Researcher: The target is the bacterial hydrogenase maturation factor HypC: MCLGIPGRIVEISDPTRKLATIDVAGVRREVNVMCIEGDAPLDTLVGAWVLIHVGFAMSRIDEEEARATLDILAQMGEAEDEVAAMRASERMLGAER

The starting nanobody, numbered sequentially, is: QVQLQESGGGLVQPGGSLTLSCAASGYTKGIFFMGWFRQAPGKENEGVAAILISIGFTTYADSVKGRFTISRDNAKDTVYLRMNSLKPEDTAIYYCASKSRSEGNSGFKSYWGQGTQVTVSS

Backbone model:
Amino acid sequence: MCLGIPGRIVEISDPTRKLATIDVAGVRREVNVMCIEGDAPLDTLVGAWVLIHVGFAMSRIDEEEARATLDILAQMGEAEDEVAAMRASERMLGAER
Amino acid sequence: QVQLQESGGGLVQPGGSLTLSCAASGYTKGIFFMGWFRQAPGKENEGVAAILISIGFTTYADSVKGRFTISRDNAKDTVYLRMNSLKPEDTAIYYCASKSRSEGNSGFKSYWGQGTQVTVSS
């Protein structure tokens, strides 16, 4: 059982299949959002912070909760490799290059 | 504010088991995470295991995966660390910790227990 990784929904990539593109520390991934879908249109989820587990957005969280989760993952060492890889990818994709 | 009290430490033979408990009191509504950290003599403090209180997601240090299990009692503000297949390198002071919001504040603070000694003697 693994702690969810925080990410932010940046777009709805396939509304029929309930897929959204999320940003995890600058790395884009596709996740299923059916577990957090409400009555509102899916595009209202854009900008929301979520916890991702096994390809699904499992819970909506706020930005402070996202930061607290990342701190715990870093303190456990488990997210250190994943977060470092994601942040290195962010530098390659969008920063000084 | 949150107070944390650990219990369950002791002396155990290699390959043995112990279960640590951490009881939270005070403003427990703000608790977001609870977890365990340890410090062995001459080493830096390291995270061992943590649990997200709202939905029960857990994380573990690589060194303890498959041997340790963190869990919580939903009816009490208590988390447990079940430690199996203990090794001499697990010898340390184990600290309970939380990340919690204060009532009336939106920010998180870290709260720590006083620690409980676990000794695995060969």

Modeller: All structures and binding changes here are computed, not measured.

Researcher: Do the nanobody swaps G56L and K99G compromise binding relative to the starting parent?

Modeller: Yes, predicted binding drops, with no reliable pose. In CDR3, K99 rests against the target's helical A68 and I72, and glycine removes that side chain. In CDR2, G56 only grazes target M1, but leucine may crowd the loop. Either could be responsible.

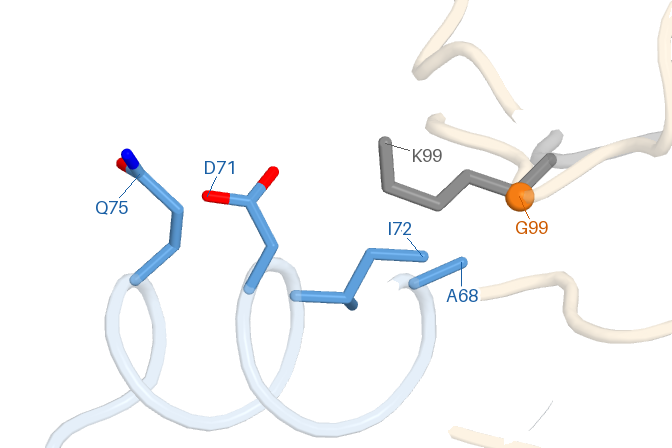
K99G near A68, D71, I72 and Q75, with the old side chain gray, the new one orange and target residues blue. The close-ups each come from a single predicted structure, whose polar contacts are dashed; some don't hold up in repeat predictions, and the text doesn't count them.

Researcher: Should I55L with F108S be considered a gain-of-binding variant?

Modeller: No, it is predicted to lose binding, and its placement is uncertain. The parent's F108 lies against target E64, E65 and A68, a surface that small, polar serine probably cannot cover. I55 brushes target L51 and S59, and its swap may contribute too.

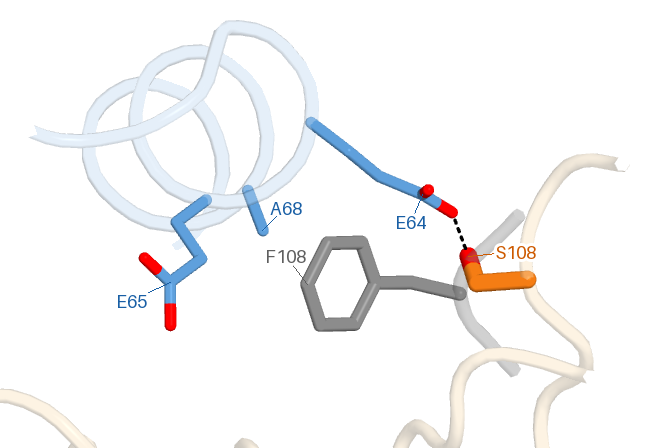
F108S near target E64, E65 and A68.

Researcher: Would G56E with S106K be a stronger or a weaker candidate?

Modeller: Weaker, the model suggests, again without a dependable pose. S106 in CDR3 skims target E64, so lysine might look suitable. Both variants replacing G56 fare worse, hinting that the loop needs glycine, though neither isolates it. The starting design remains the parent.

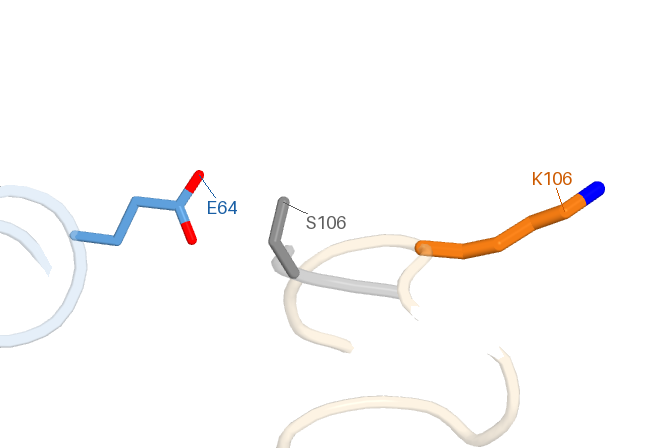
S106K near target E64, with the variant laid onto the parent's pose.

Researcher: Does K109W in CDR3 compromise binding?

Modeller: No, it's a predicted improvement and becomes the parent. Lysine has no stable contact, whereas tryptophan's ring lies against target I72 and hydrogen-bonds to Q75. The pose also shifts. The nanobody's F32, F33 and L52 gain contacts with target E64, A68 and E65 respectively, while its F57 leaves target H53 and M58, and its T58 loses a hydrogen bond to target M1.

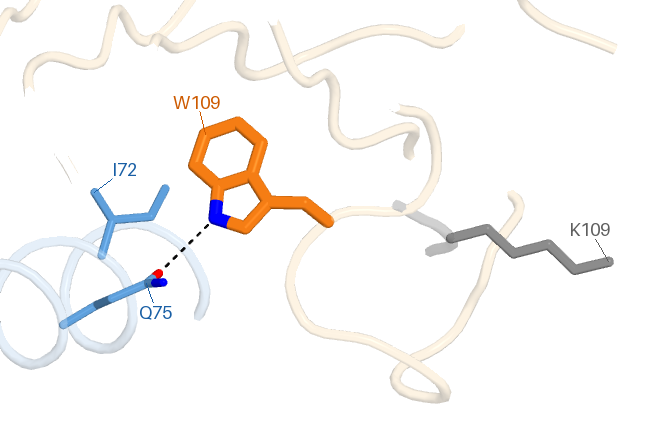
K109W near target I72 and Q75, with the old binder laid onto the new pose.

Researcher: Is W109M a gain-of-binding variant?

Modeller: No, computed binding is neutral, so tryptophan stays. Methionine gives up the ring's contacts, but the nanobody's F37 reaches target I72 and its G47 backbone bonds to target Q75. These may compensate, or shedding lysine may have mattered more than gaining the ring.

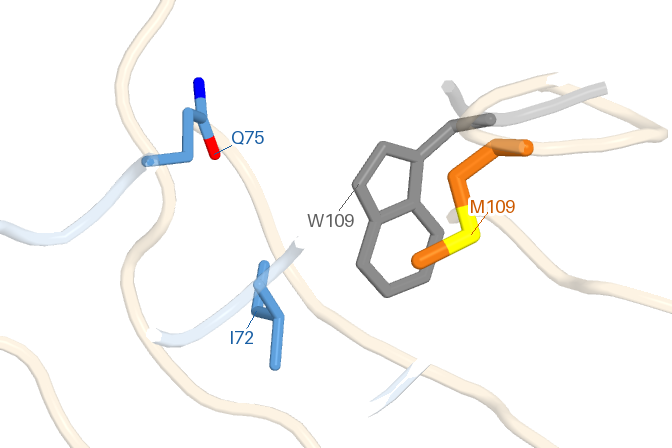
W109M near target I72 and Q75.

Researcher: Would L52W in CDR2 be stronger or weaker?

Modeller: Far weaker in the prediction, with no trustworthy pose. Leucine sits against target E65, and the much larger tryptophan probably doesn't fit there. We keep leucine.

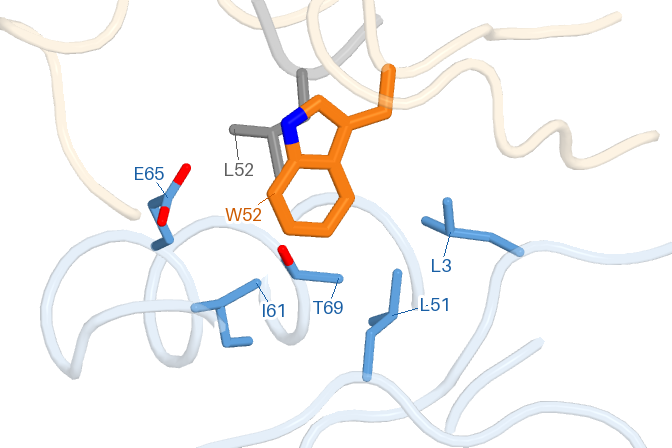
L52W near target L3, L51, I61, E65 and T69.

Researcher: Do S54R and F108Y compromise binding?

Modeller: No, the variant matches the parent in the model and isn't kept. In CDR2, arginine replaces serine's hydrogen bond to target E65 with a salt bridge and bonds to the target's R60 backbone. However, the nanobody's L52 and I55 lose contact with target E65 and L51, possibly cancelling the benefit. Neither ring at 108 holds a contact in this pose.

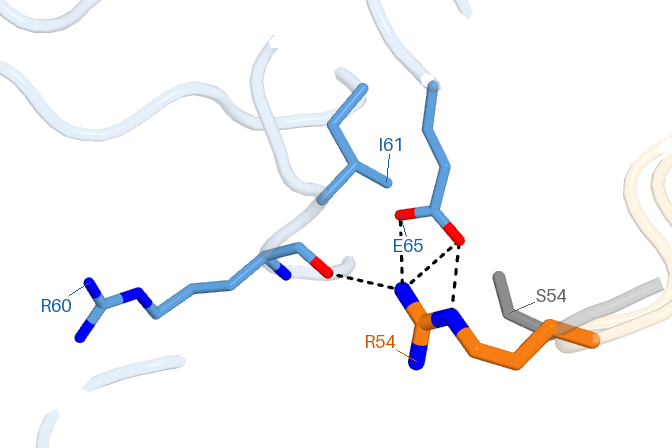
S54R near target R60, I61 and E65.

Researcher: Should F32L with F33Y, in CDR1, count as a gain?

Modeller: Yes, it gains predicted binding and is the new parent. Tyrosine keeps phenylalanine's packing against target A68, T69 and I72, and its hydroxyl allows a hydrogen bond to T69. The smaller leucine retains target E64 and E65 but releases A68, while the nanobody's T59 reaches target I72. The hydrogen bond is a plausible cause, but neither swap is seen alone.

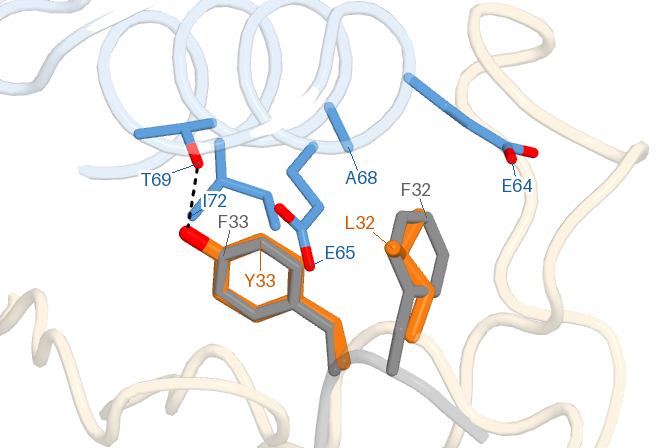
F32L and F33Y near target E64, E65, A68, T69 and I72.

Researcher: Would K99V with F108L be stronger or weaker?

Modeller: Stronger, according to the model, and both swaps carry forward. Valine, like lysine in the parent, only grazes target A68. Leucine settles against target A68 and D71 where phenylalanine had no lasting contact, suggesting a better fit to the helix, although losing lysine could also help. The nanobody's F37 gains target Q75, and its L32 loses target E65.

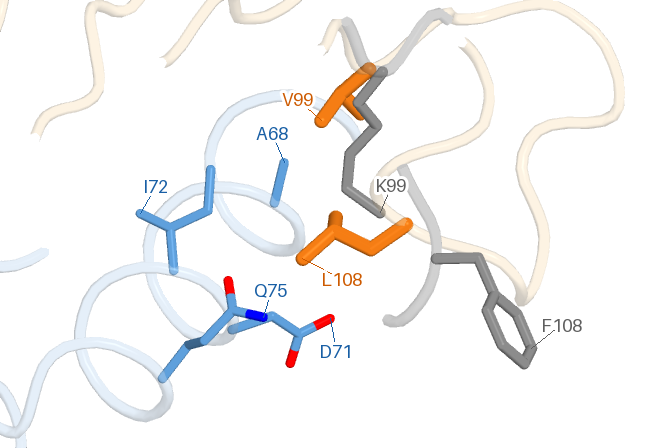
K99V and F108L near target A68, D71, I72 and Q75.

Researcher: Does I55V compromise binding?

Modeller: No, predicted binding matches the parent's. Isoleucine lightly touches target L51, S59 and I61, while the shorter valine nestles against S59 and I61. Both are branched and hydrophobic, and seem interchangeable here, so isoleucine stays.

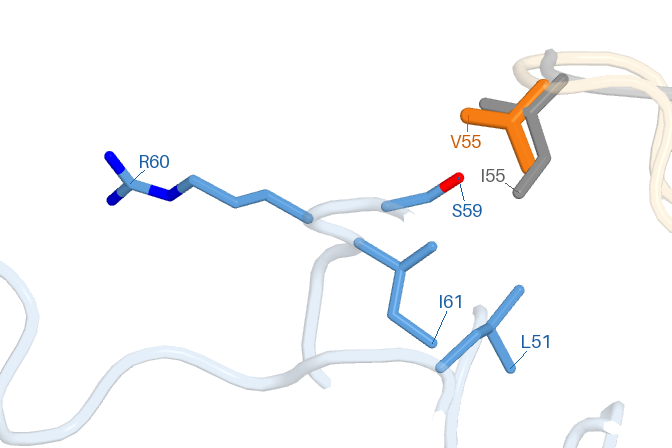
I55V near target L51, S59, R60 and I61.

Researcher: Is I55V with E103R a gain?

Modeller: No, modelled binding is neutral. Valine rests on target S59. In CDR3, arginine forms a salt bridge with target D71 where glutamate had no stable partner. An exposed charge pair may add little, because water competes for both groups.

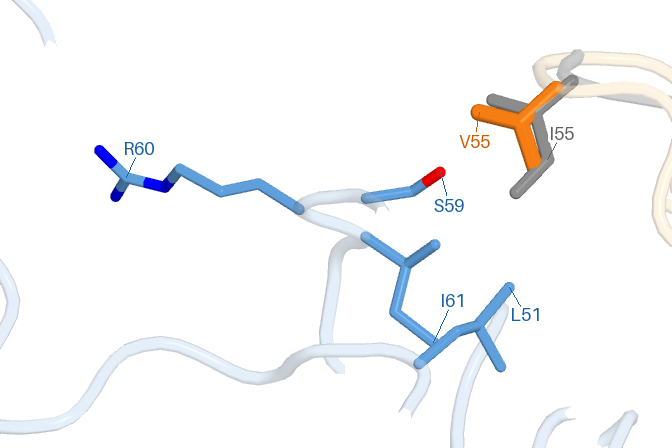
I55V near target L51, S59, R60 and I61.

Researcher: Would I55V with S102G be stronger or weaker?

Modeller: Neither; the prediction is equivalent. Valine again meets target S59 and I61. In CDR3, glycine's backbone hydrogen-bonds to target E64, where serine held no contact. The nanobody's F57 gains target L73 while its F37 loses target Q75, perhaps an even trade.

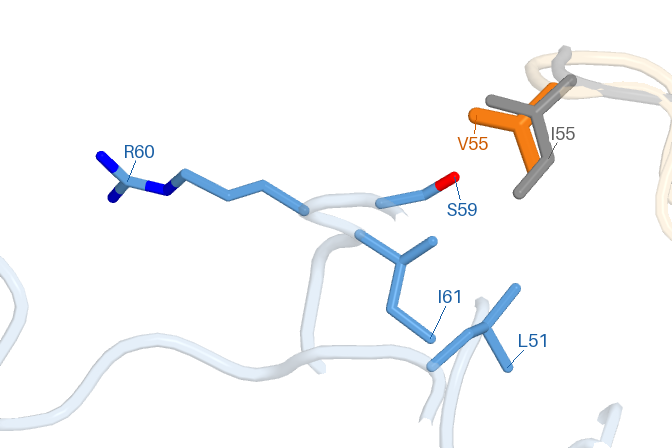
I55V near target L51, S59, R60 and I61.

Researcher: Does E103R alone compromise binding?

Modeller: No, it is predicted to match the unchanged parent. Neither glutamate nor arginine holds a target contact here, so the bridge to target D71 looks unreliable.

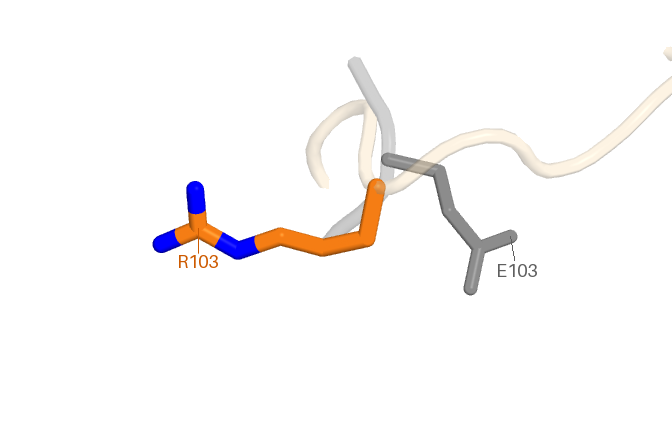
E103R, with no target residue close enough to draw.

Researcher: Should E103R with G107K be considered a gain?

Modeller: No, expected binding is neutral. Arginine bridges to target D71 again, but position 107 in CDR3 finds no partner as either glycine or lysine. Extra positive charge seems insufficient, even beside this acidic helix.

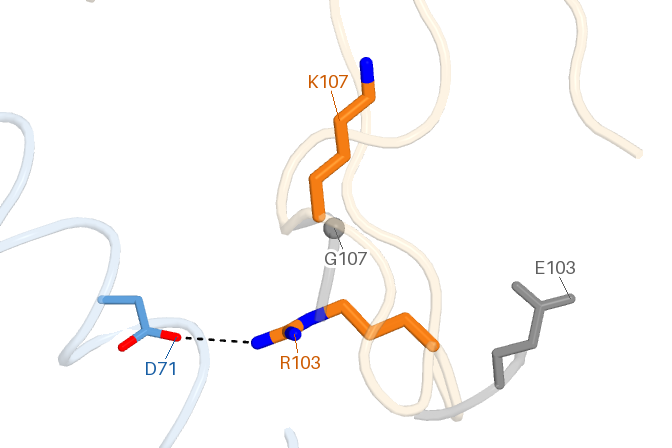
E103R and G107K with target D71, the old binder laid onto the new pose.

Researcher: Would S102G alone be stronger or weaker?

Modeller: Neither, the model says. The backbone bond to target E64 returns, but the nanobody's F37 loses target Q75 and its L108 loses target D71. The more flexible loop may simply exchange one contact for others.

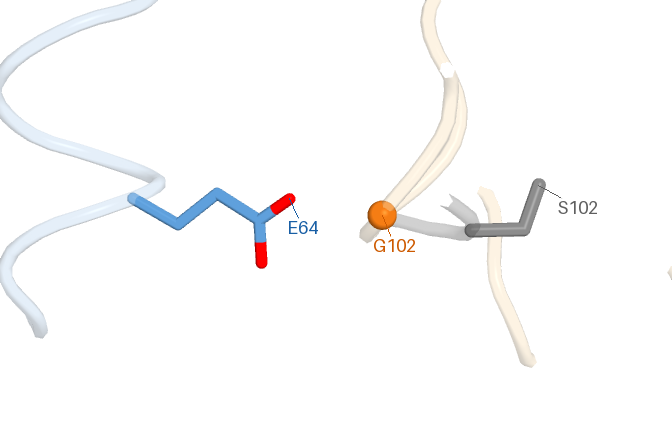
S102G near target E64.

Researcher: Do E103R and S106G compromise binding?

Modeller: No, computed binding stays about level. Arginine again pairs with target D71, and neither serine nor glycine at 106 keeps in touch with the target, so that side chain appears dispensable in this parent.

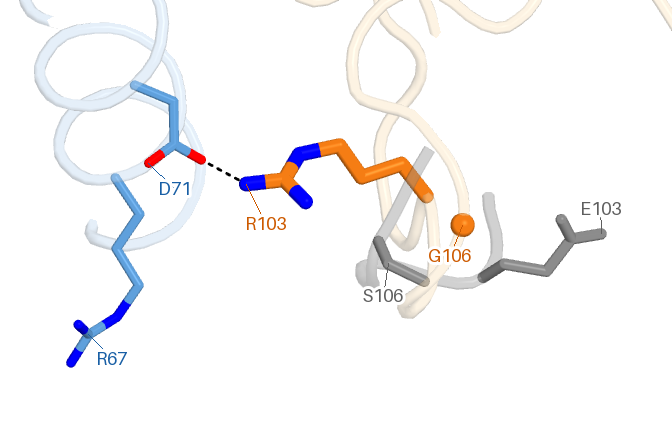
E103R and S106G with target R67 and D71, the old binder laid onto the new pose.

Researcher: Is K29G with I55V a gain?

Modeller: No, it's neutral in the prediction and isn't kept. Position 29 in CDR1 has no stable target contact before or after. Valine meets target S59 and I61, and the nanobody's F57 adds target L73, without evident benefit.

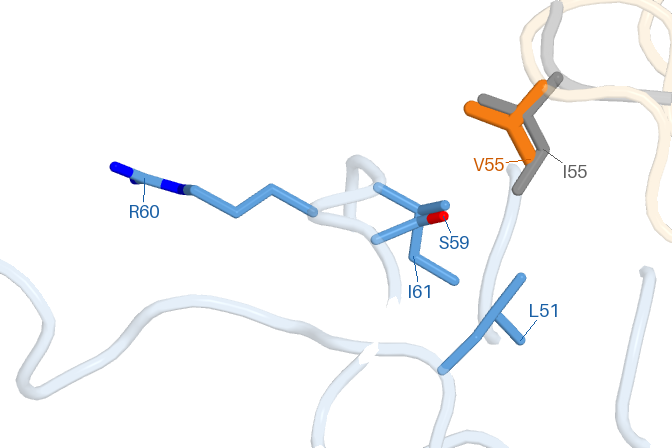
I55V near target L51, S59, R60 and I61.

Researcher: Which design is best overall?

Modeller: The parent carrying F32L, F33Y, K99V, F108L and K109W. Its predicted binding is far better than the start's, with moderate confidence in the interface. Its sequence is: QVQLQESGGGLVQPGGSLTLSCAASGYTKGILYMGWFRQAPGKENEGVAAILISIGFTTYADSVKGRFTISRDNAKDTVYLRMNSLKPEDTAIYYCASVSRSEGNSGLWSYWGQGTQVTVSS

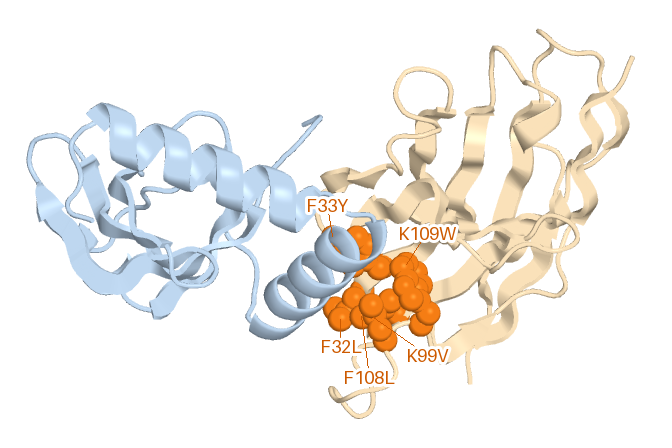
The final complex, with the target pale blue, the nanobody pale orange and side chains that differ from the start as orange spheres.

Researcher: What does this target want from a binder?

Modeller: The predictions favor hydrophobic cover along the target's helical stretch from A68 to M76, with well-placed hydrogen bonds. Nanobody Y33 covers target A68, T69 and I72 and bonds to T69. L108 fits against target A68 and D71, and W109 meets target I72 and Q75, although methionine did about as well. Nanobody F37 adds target Q75, T59 meets target I72, L73 and M76, and F57 covers target L3, G4, L51 and T69.

The acidic edges take polar or positive partners. Nanobody R101 pairs with target D62, E64 and E65, S54 bonds to target E65, and K65 pairs with target E78. The nanobody's own D62 also lies near that E78, a possible repulsion that remains untested.

The predictions argue most clearly against tryptophan at nanobody position 52, where leucine fits. Replacing G56, or stripping down 99 or 108, also looks risky, though that evidence comes only from paired swaps in the starting design. Extra salt bridges from 54 or 103 bring no predicted gain.